An aspartate on one of the target's helices sits in the middle of this site, with isoleucine, methionine and valine side chains around it. The target is a bacterial carrier domain-containing protein, and the binder is a 122-residue nanobody. All structures here, and every gain, loss or tie in binding, are computed estimates rather than measurements.

Target sequence: MTEQEIFAVLRRHLLDVLPELDESRIQLDRSMKDLGANSIDRMDVVIGVQDELGVNVPTSAMKDVHDLRSLVVALQAHS

Starting nanobody: QVQLQESGGGLVQAGGSLRLSCAASGTIFSENAYGWYRQAPGKERELVAGIFRRGGTKYADSVKGRFTISRDNAKNTVYLQMNSLKPEDTAVYYCAVLQVPEDSYEIEADYWGQGTQVTVSS

Here is the predicted structure of the unmutated complex.
Amino acid sequence: MTEQEIFAVLRRHLLDVLPELDESRIQLDRSMKDLGANSIDRMDVVIGVQDELGVNVPTSAMKDVHDLRSLVVALQAHS
Amino acid sequence: QVQLQESGGGLVQAGGSLRLSCAASGTIFSENAYGWYRQAPGKERELVAGIFRRGGTKYADSVKGRFTISRDNAKNTVYLQMNSLKPEDTAVYYCAVLQVPEDSYEIEADYWGQGTQVTVSS
Repeated sequence: MTEQEIFAVLRRHLLDVLPELDESRIQLDRSMKDLGANSIDRMDVVIGVQDELGVNVPTSAMKDVHDLRSLVVALQAHS
Repeated sequence: QVQLQESGGGLVQAGGSLRLSCAASGTIFSENAYGWYRQAPGKERELVAGIFRRGGTKYADSVKGRFTISRDNAKNTVYLQMNSLKPEDTAVYYCAVLQVPEDSYEIEADYWGQGTQVTVSS
């Protein structure tokens, strides 16, 4: 899958978990924390995206994730 | 105070099935993620399966395709359906409330039940 396709899936899950989130704020250089996600919200998003994409990102690889861009890159690398 | 009570353990022949239940109280059930851990004699406790608030799941590789975690928010209960059981699945199984630390994506247990014994005979 392309980065654009993965980001579209991520955007949808973010809006599902944070329904009052302004869609225009969902940009690659933002973190989920910046968008208002607490730690369990972040995991709800990550697991939901992994389930939909059929990928499994190891916890060790998640340590390099600090914004939506780095999350998309991690998901693509393990797809 | 969070309380977790497991049930459904027992003795079963290899190839058999068991369904574990975990009744939760002292918390708003729908706001938590839950998991099942197991500890075999002489081994460390390991996460078997987790279920998150929106129904997303994670499984240990050793149980994928055989075990299914589920939750019923109306009954404040988490389940673990265990099929195709093997002697290696013998352990005490613990229900837990899961947490994720602020700076991490690591799943950790916050509160534990007392455990239920599952014994799989050959």

Residues are numbered sequentially along each chain, not by an antibody scheme. At the start, the binder's CDR2 lies over target Asp44 and Ile47, while CDR3 covers target Ser39, Met43 and their neighbors. Mutations are always in the binder, and each variant is compared with the parent, the best design up to that point.

The first variant pairs p.Ala33Ile in CDR1 with p.Asp110Lys in CDR3. Ala33 grazes target Ile40, and Asp110 has no stable contact. In terms of predicted binding, the pair is an improvement, and it becomes the parent. Ile33 still only grazes Ile40, Lys110 stays clear of the target, and binder Ser104 loses a backbone hydrogen bond to target Arg42. The contacts do not explain the gain.

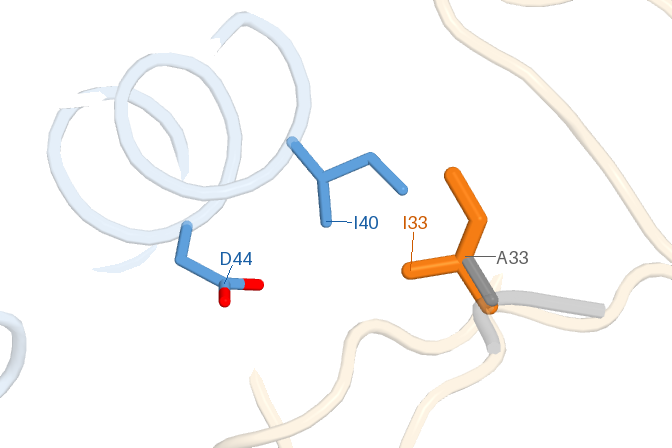
Close-up of p.Ala33Ile with target Ile40 and Asp44, showing the old side chain in gray, the new one in orange and target residues in blue. Only one of the repeated predictions is pictured each time, with dashes for its possible hydrogen bonds; the description keeps to bonds found in a majority of the models.

Next come p.Glu102Gln and p.Tyr105Ser in CDR3. Glu102 forms salt bridges with target Lys33 and Arg42, and Tyr105 packs against target Met32, Met43, Val46 and Met62. With both applied, binding is expected to be greatly reduced. The new residues barely reach the target, and binder Glu106 leaves target Thr59. Losing a charge pairing and a ring on a hydrophobic patch could both be costly.

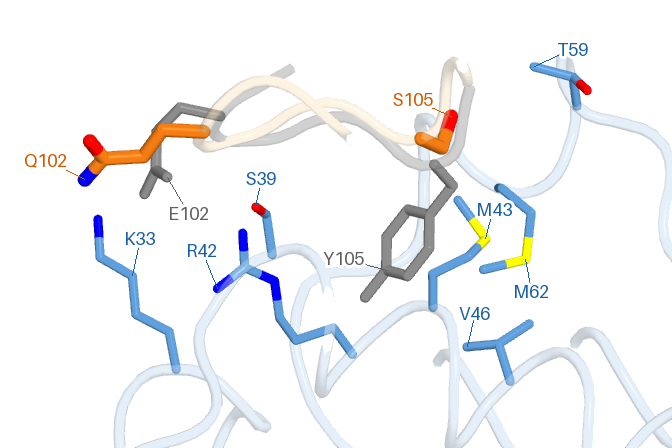
Close-up of p.Tyr105Ser and p.Glu102Gln with target Lys33, Arg42, Met43, Val46 and Met62.

In CDR2, p.Phe52Met is combined with p.Arg53Ser. Phe52 rests on target Met43 and Ile47. Arg53 packs against target Ile40 and Asp44, forms salt bridges with Asp41 and Asp44, and makes a backbone hydrogen bond to Asp44. What the pair produces in the model is weaker binding. Met52 keeps the ring's partners, but Ser53 only brushes Ile40 and Asp44, so the missing salt bridges are a likely cause.

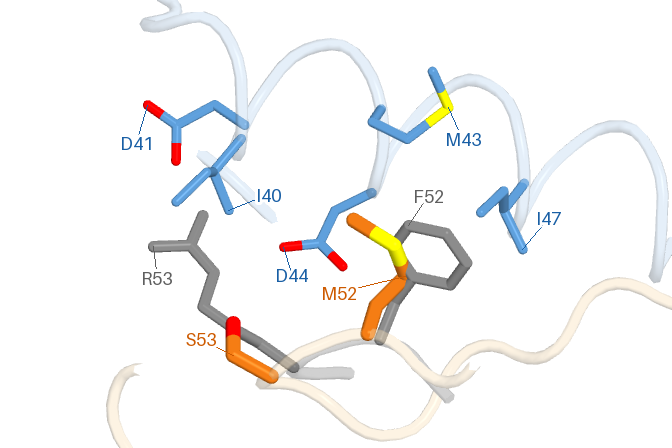
Close-up of p.Phe52Met and p.Arg53Ser with target Ile40, Asp41, Met43, Asp44 and Ile47.

Another variant joins p.Val100Asn to p.Glu102Gln. Val100 packs on target Ser39 and Met43 and has a backbone hydrogen bond to Ser39, while Glu102 pairs with target Lys33 and Arg42. For predicted binding, this is a large step backward. Asn100 keeps the packing but not the hydrogen bond, and Gln102 loses steady contact. Binder Asp103 picks up a salt bridge to Arg42, which apparently cannot compensate.

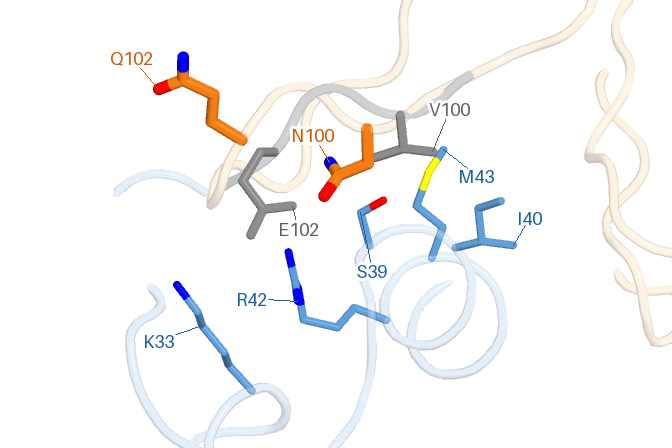
Close-up of p.Val100Asn and p.Glu102Gln with target Lys33, Ser39, Arg42 and Met43.

The mutations p.Arg53Asn and p.Tyr105Gln replace the arginine at target Asp41 and Asp44 and the ring on the target's methionine-rich patch. Binding is predicted to be reduced. Both amides make only glancing contact, although binder Arg54 now forms a salt bridge with Asp44. An amide probably offers too little charge at one position and too little nonpolar surface at the other.

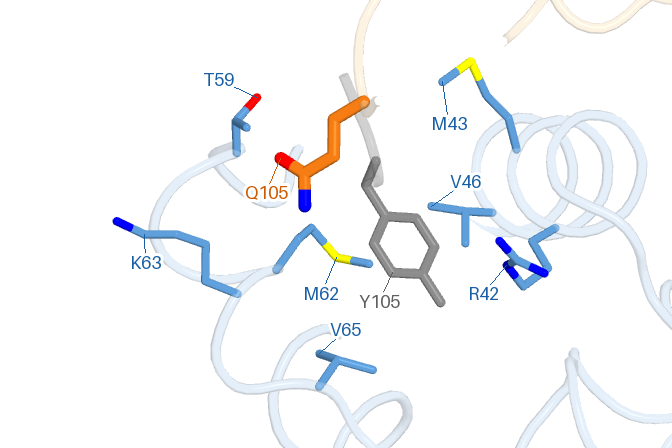
Close-up of p.Tyr105Gln with target Met43, Val46, Thr59, Met62 and Lys63.

The following pair is p.Arg54Tyr in CDR2 and p.Ala109Pro in CDR3. Arg54 lies against target Asp16 and Val17, with a salt bridge to Asp16, and Ala109 has no lasting contact. The computed result is tighter binding, and both mutations are carried forward. Tyr54 gives up the salt bridge and packs on target Val17 and Asp44. A ring may fit this spot better than a flexible charged chain, though Pro109, which stays off the target, could help by stiffening its loop.

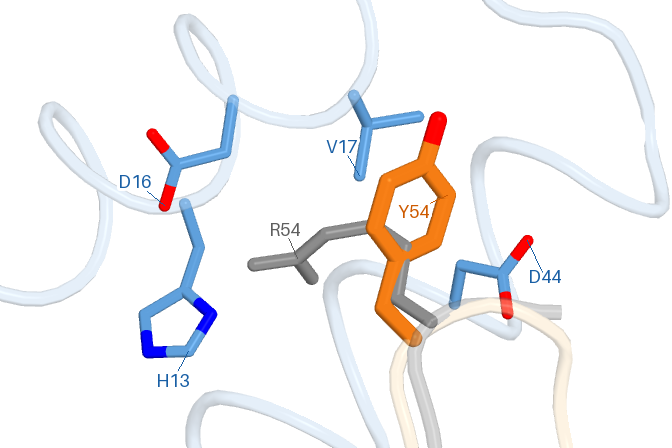
Close-up of p.Arg54Tyr with target Asp16, Val17 and Asp44.

Two starting residues return with p.Ile33Ala and p.Tyr54Arg. In this parent, Ile33 packs on target Ile40, and Tyr54 on target Val17 and Asp44. In modelled binding, the variant is a step backward. Ala33 hardly reaches Ile40, binder Val100 also loses its packing there, and Arg54 shifts toward target Asp16. Since Pro109 and Lys110 remain, at least one of Ile33 and Tyr54 seems to contribute, plausibly through packing.

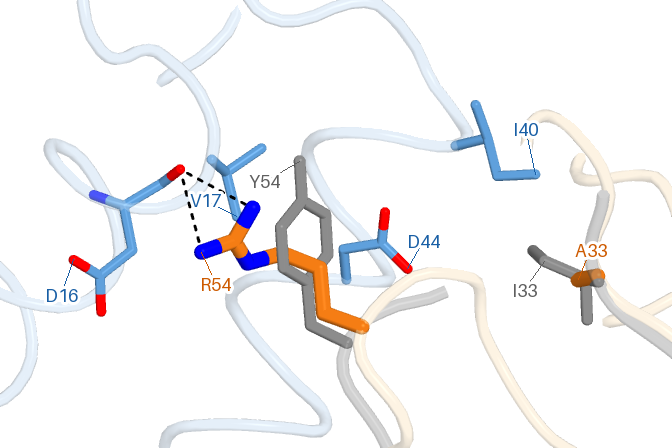
Close-up of p.Tyr54Arg and p.Ile33Ala with target Asp16, Val17, Ile40 and Asp44.

Within CDR2, p.Arg53Ile accompanies p.Thr57Asp. Arg53 bridges target Asp41 and Asp44, and Thr57 makes a backbone hydrogen bond to target Asp51. With these applied, predicted binding falls sharply. Ile53 retains only the backbone bond to Asp44, and Asp57 loses contact. Removing a positive charge and adding a negative one probably suits this acidic face poorly, despite new backbone bonds from binder Tyr54 and Gly55 to Asp44.

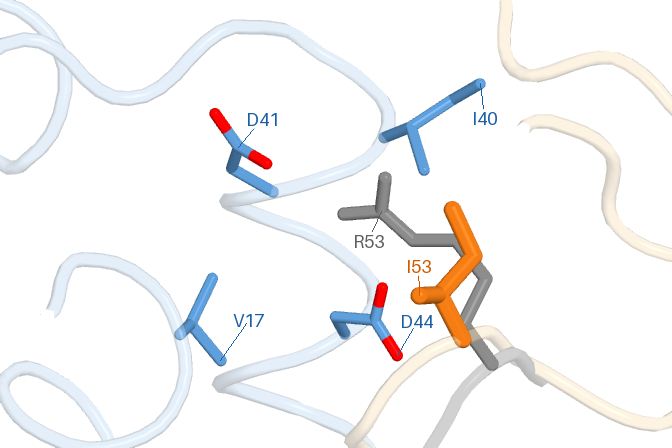
Close-up of p.Arg53Ile with target Ile40, Asp41 and Asp44.

The same two positions, with the same contacts, receive p.Arg53Gln and p.Thr57Lys. What they produce is much weaker predicted binding. Gln53 just touches target Asp44, and Lys57 brushes target Ile47 without bonding to Asp51. A positive charge at 57 does not appear to substitute for one placed between Asp41 and Asp44.

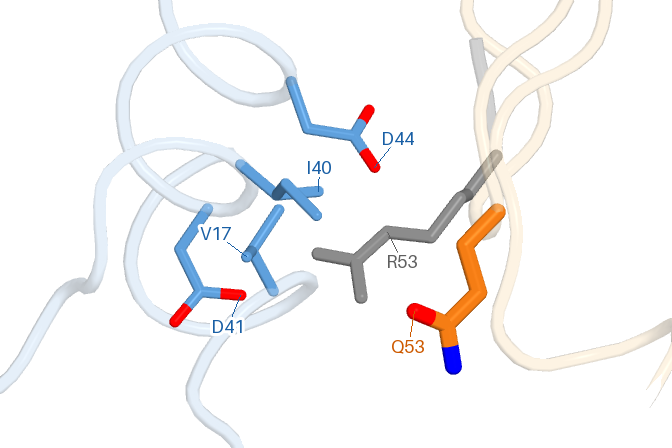
Close-up of p.Arg53Gln with target Ile40, Asp41 and Asp44.

The CDR2 mutations p.Tyr54Gly and p.Gly55Pro alter the ring on target Val17 and Asp44 and a glycine that skims target Asp51. In terms of computed binding, this is a loss. Gly54 barely meets Asp44, Pro55 skims target His13 and Asp51, and binder Ile33 stops packing on target Ile40. The uncovered valine may be responsible, or proline may strain the turn.

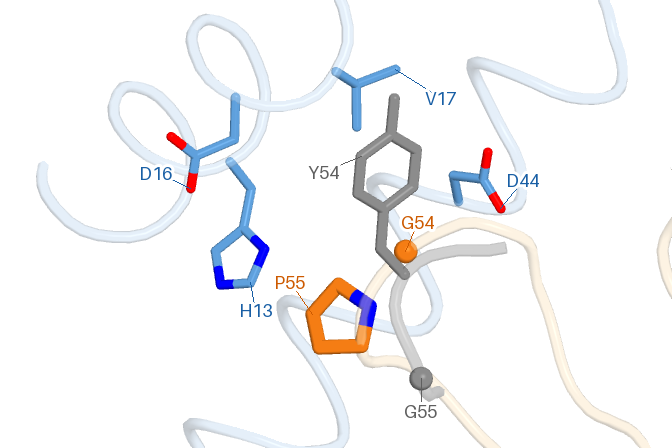
Close-up of p.Tyr54Gly and p.Gly55Pro with target His13, Val17 and Asp44.

Then p.Tyr54Gln is tried with p.Gly56Glu. Tyr54 covers target Val17 and Asp44, while Gly56 lightly touches target Ile47 and Asp51. Binding is expected to be reduced. Glu56 packs on target Ile47, Gly48 and Asp51, but Gln54 makes only slight contact, and binder Arg53 and Thr57 lose their backbone hydrogen bonds. A bulky acid beside Asp51 may displace the loop, on top of any cost of losing the ring.

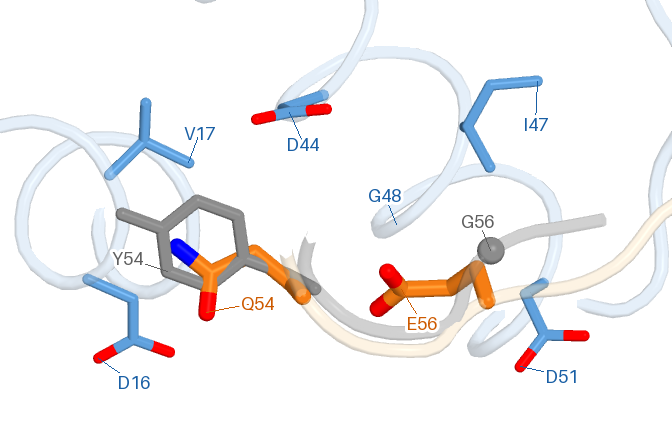
Close-up of p.Gly56Glu and p.Tyr54Gln with target Val17, Asp44, Ile47, Gly48 and Asp51.

The pair p.Tyr54Phe and p.Ile107Val trims the ring on target Val17 and Asp44 and a CDR3 side chain that grazes target Met43. The model gives tighter binding, and this variant becomes the parent. Phe54 keeps both partners and adds packing on target Asp16, while Val107 still grazes Met43. The ring may settle better without its hydroxyl, but the two effects cannot be separated.

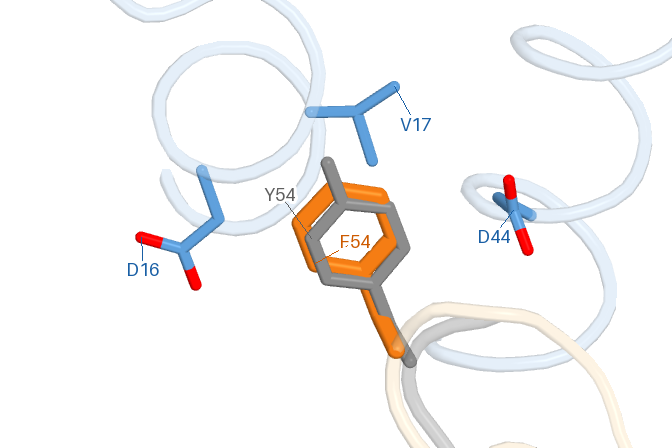
Close-up of p.Tyr54Phe with target Asp16, Val17 and Asp44.

Next, p.Thr57Tyr comes with p.Asp103Leu. Thr57 has its backbone bond to target Asp51, and Asp103 now forms salt bridges with target Lys33 and Arg42. For predicted binding, this is a step down from the parent. Tyr57 keeps the bond, but Leu103 has no steady contact, and binder Glu102 loses target Lys33. The likelier cause is the loss of an acid facing these basic residues.

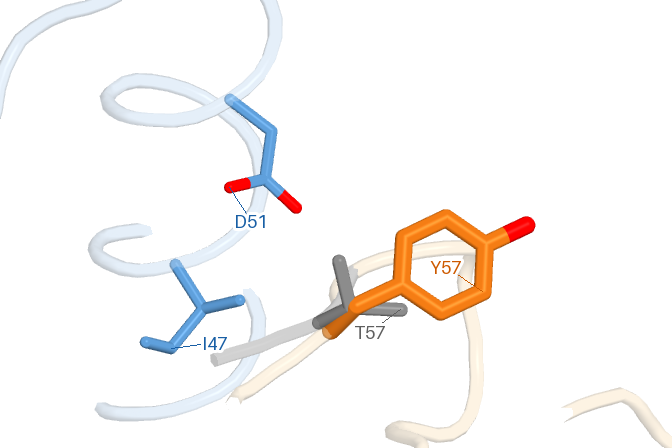
Close-up of p.Thr57Tyr with target Ile47 and Asp51.

One variant combines p.Phe52Met and p.Pro101Asn. Phe52 sits on target Met43 and Ile47, and Pro101 in CDR3 just touches target Ser39. With both applied, modelled binding is reduced. Met52 trades Met43 for Asp44, and Asn101 makes no stable contact. Binder Val100 loses its bond to Ser39 and Glu102 its bridge to target Lys33, suggesting that the proline helps hold its neighbors in place.

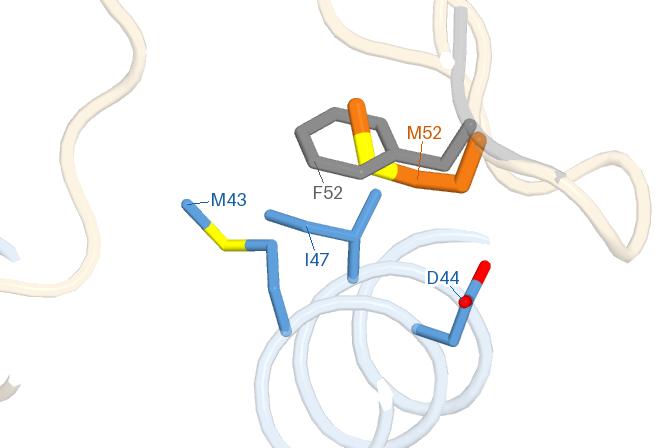
Close-up of p.Phe52Met with target Met43, Asp44 and Ile47.

In CDR3, p.Val100Ile is paired with p.Tyr105Asp. Val100 packs on target Ser39, Ile40 and Met43, and Tyr105 on target Met32, Arg42, Met43, Val46 and Met62. The pair produces weaker predicted binding. Ile100 preserves all of the valine's contacts, whereas Asp105 only skims target Met43 and Thr59. This points to position 105, where a short charged side chain cannot cover the hydrophobic patch.

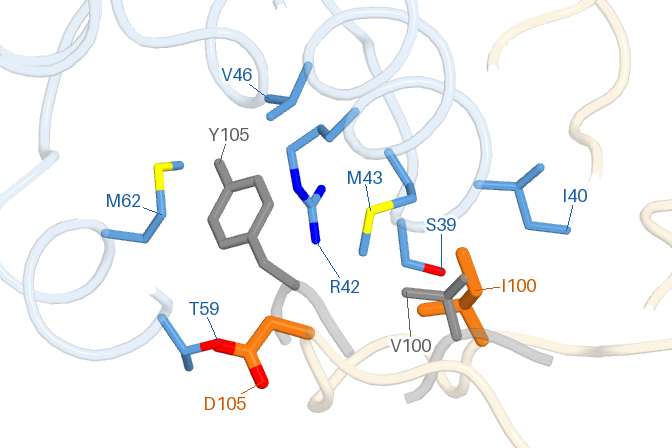
Close-up of p.Val100Ile and p.Tyr105Asp with target Ser39, Ile40, Met43, Val46 and Met62.

The mutations p.Thr57Lys and p.Ser104Arg change the residue bonded to target Asp51 and a CDR3 serine with no steady contact. In predicted binding, this is neither a clear gain nor a clear loss, and the parent stays. Lys57 keeps the backbone bond and Arg104 stays off the target. Binder Glu102 loses target Lys33 and Glu106 loses target Thr59, so those contacts may be dispensable. The tie also hints that p.Arg53Gln drove the earlier drop with Lys57, although the parent has since changed.

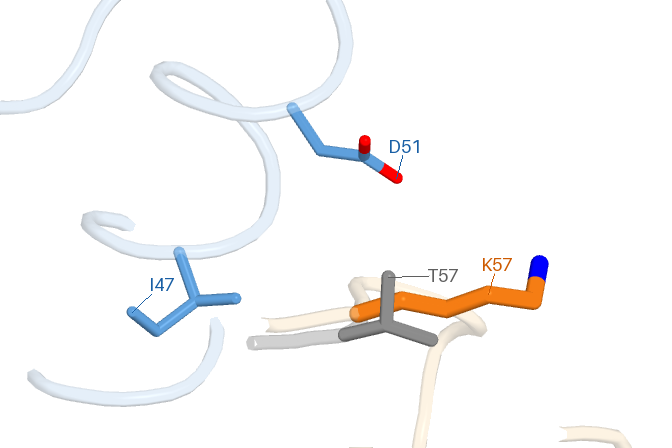
Close-up of p.Thr57Lys with target Ile47 and Asp51.

Another pair is p.Phe54Arg and p.Val100Phe. Phe54 packs on target Asp16, Val17 and Asp44, and Val100 on target Ser39, Ile40 and Met43. With these applied, binding is expected to be greatly reduced. Arg54 gains a hydrogen bond to target His13 and a salt bridge to Asp16 but leaves Asp44. Phe100 loses Ile40 and the backbone bond to Ser39, perhaps because it is too bulky. Either change may contribute.

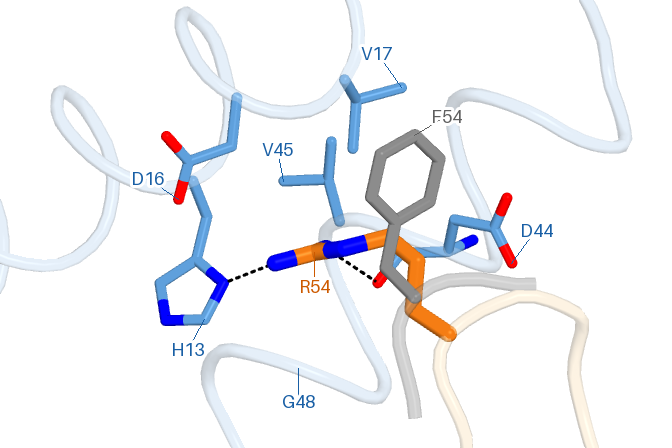
Close-up of p.Phe54Arg with target His13, Asp16, Val17 and Asp44.

The best design overall is the parent formed by p.Tyr54Phe and p.Ile107Val. Relative to the start it carries p.Ala33Ile, p.Arg54Phe, p.Ile107Val, p.Ala109Pro and p.Asp110Lys. Its predicted binding is far better, and its interface is modelled with confidence.

Final nanobody: QVQLQESGGGLVQAGGSLRLSCAASGTIFSENIYGWYRQAPGKERELVAGIFRFGGTKYADSVKGRFTISRDNAKNTVYLQMNSLKPEDTAVYYCAVLQVPEDSYEVEPKYWGQGTQVTVSS

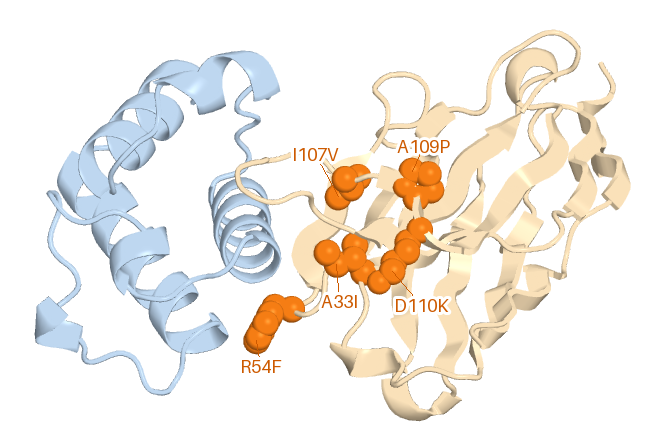
The whole final complex, with the target in pale blue, the binder in pale orange and side chains that differ from the start as orange spheres.

Because every variant changes two residues, the preferences at single positions are inferences. In CDR2, the predictions favor arginine at 53 against target Asp41 and Asp44, flanked by aromatic rings: Phe52 on target Met43 and Ile47, and Phe54 on target Asp16, Val17 and Asp44. Position 57 bonds to target Asp51 through the backbone and appears more tolerant. In CDR1, isoleucine at 33 adds packing on target Ile40.

In CDR3, the predictions favor a compact branched side chain at 100 that keeps the backbone bond to target Ser39, followed by Pro101. They also favor acids at 102 and 103 facing target Lys33 and Arg42, and tyrosine at 105 over target Met32, Met43, Val46 and Met62. They weigh against neutralizing 53, 102 or 103, adding acids near target Asp51, placing asparagine or a ring at 100, and exchanging the rings at 54 and 105 for small, polar or charged side chains, even when the replacement gains a salt bridge.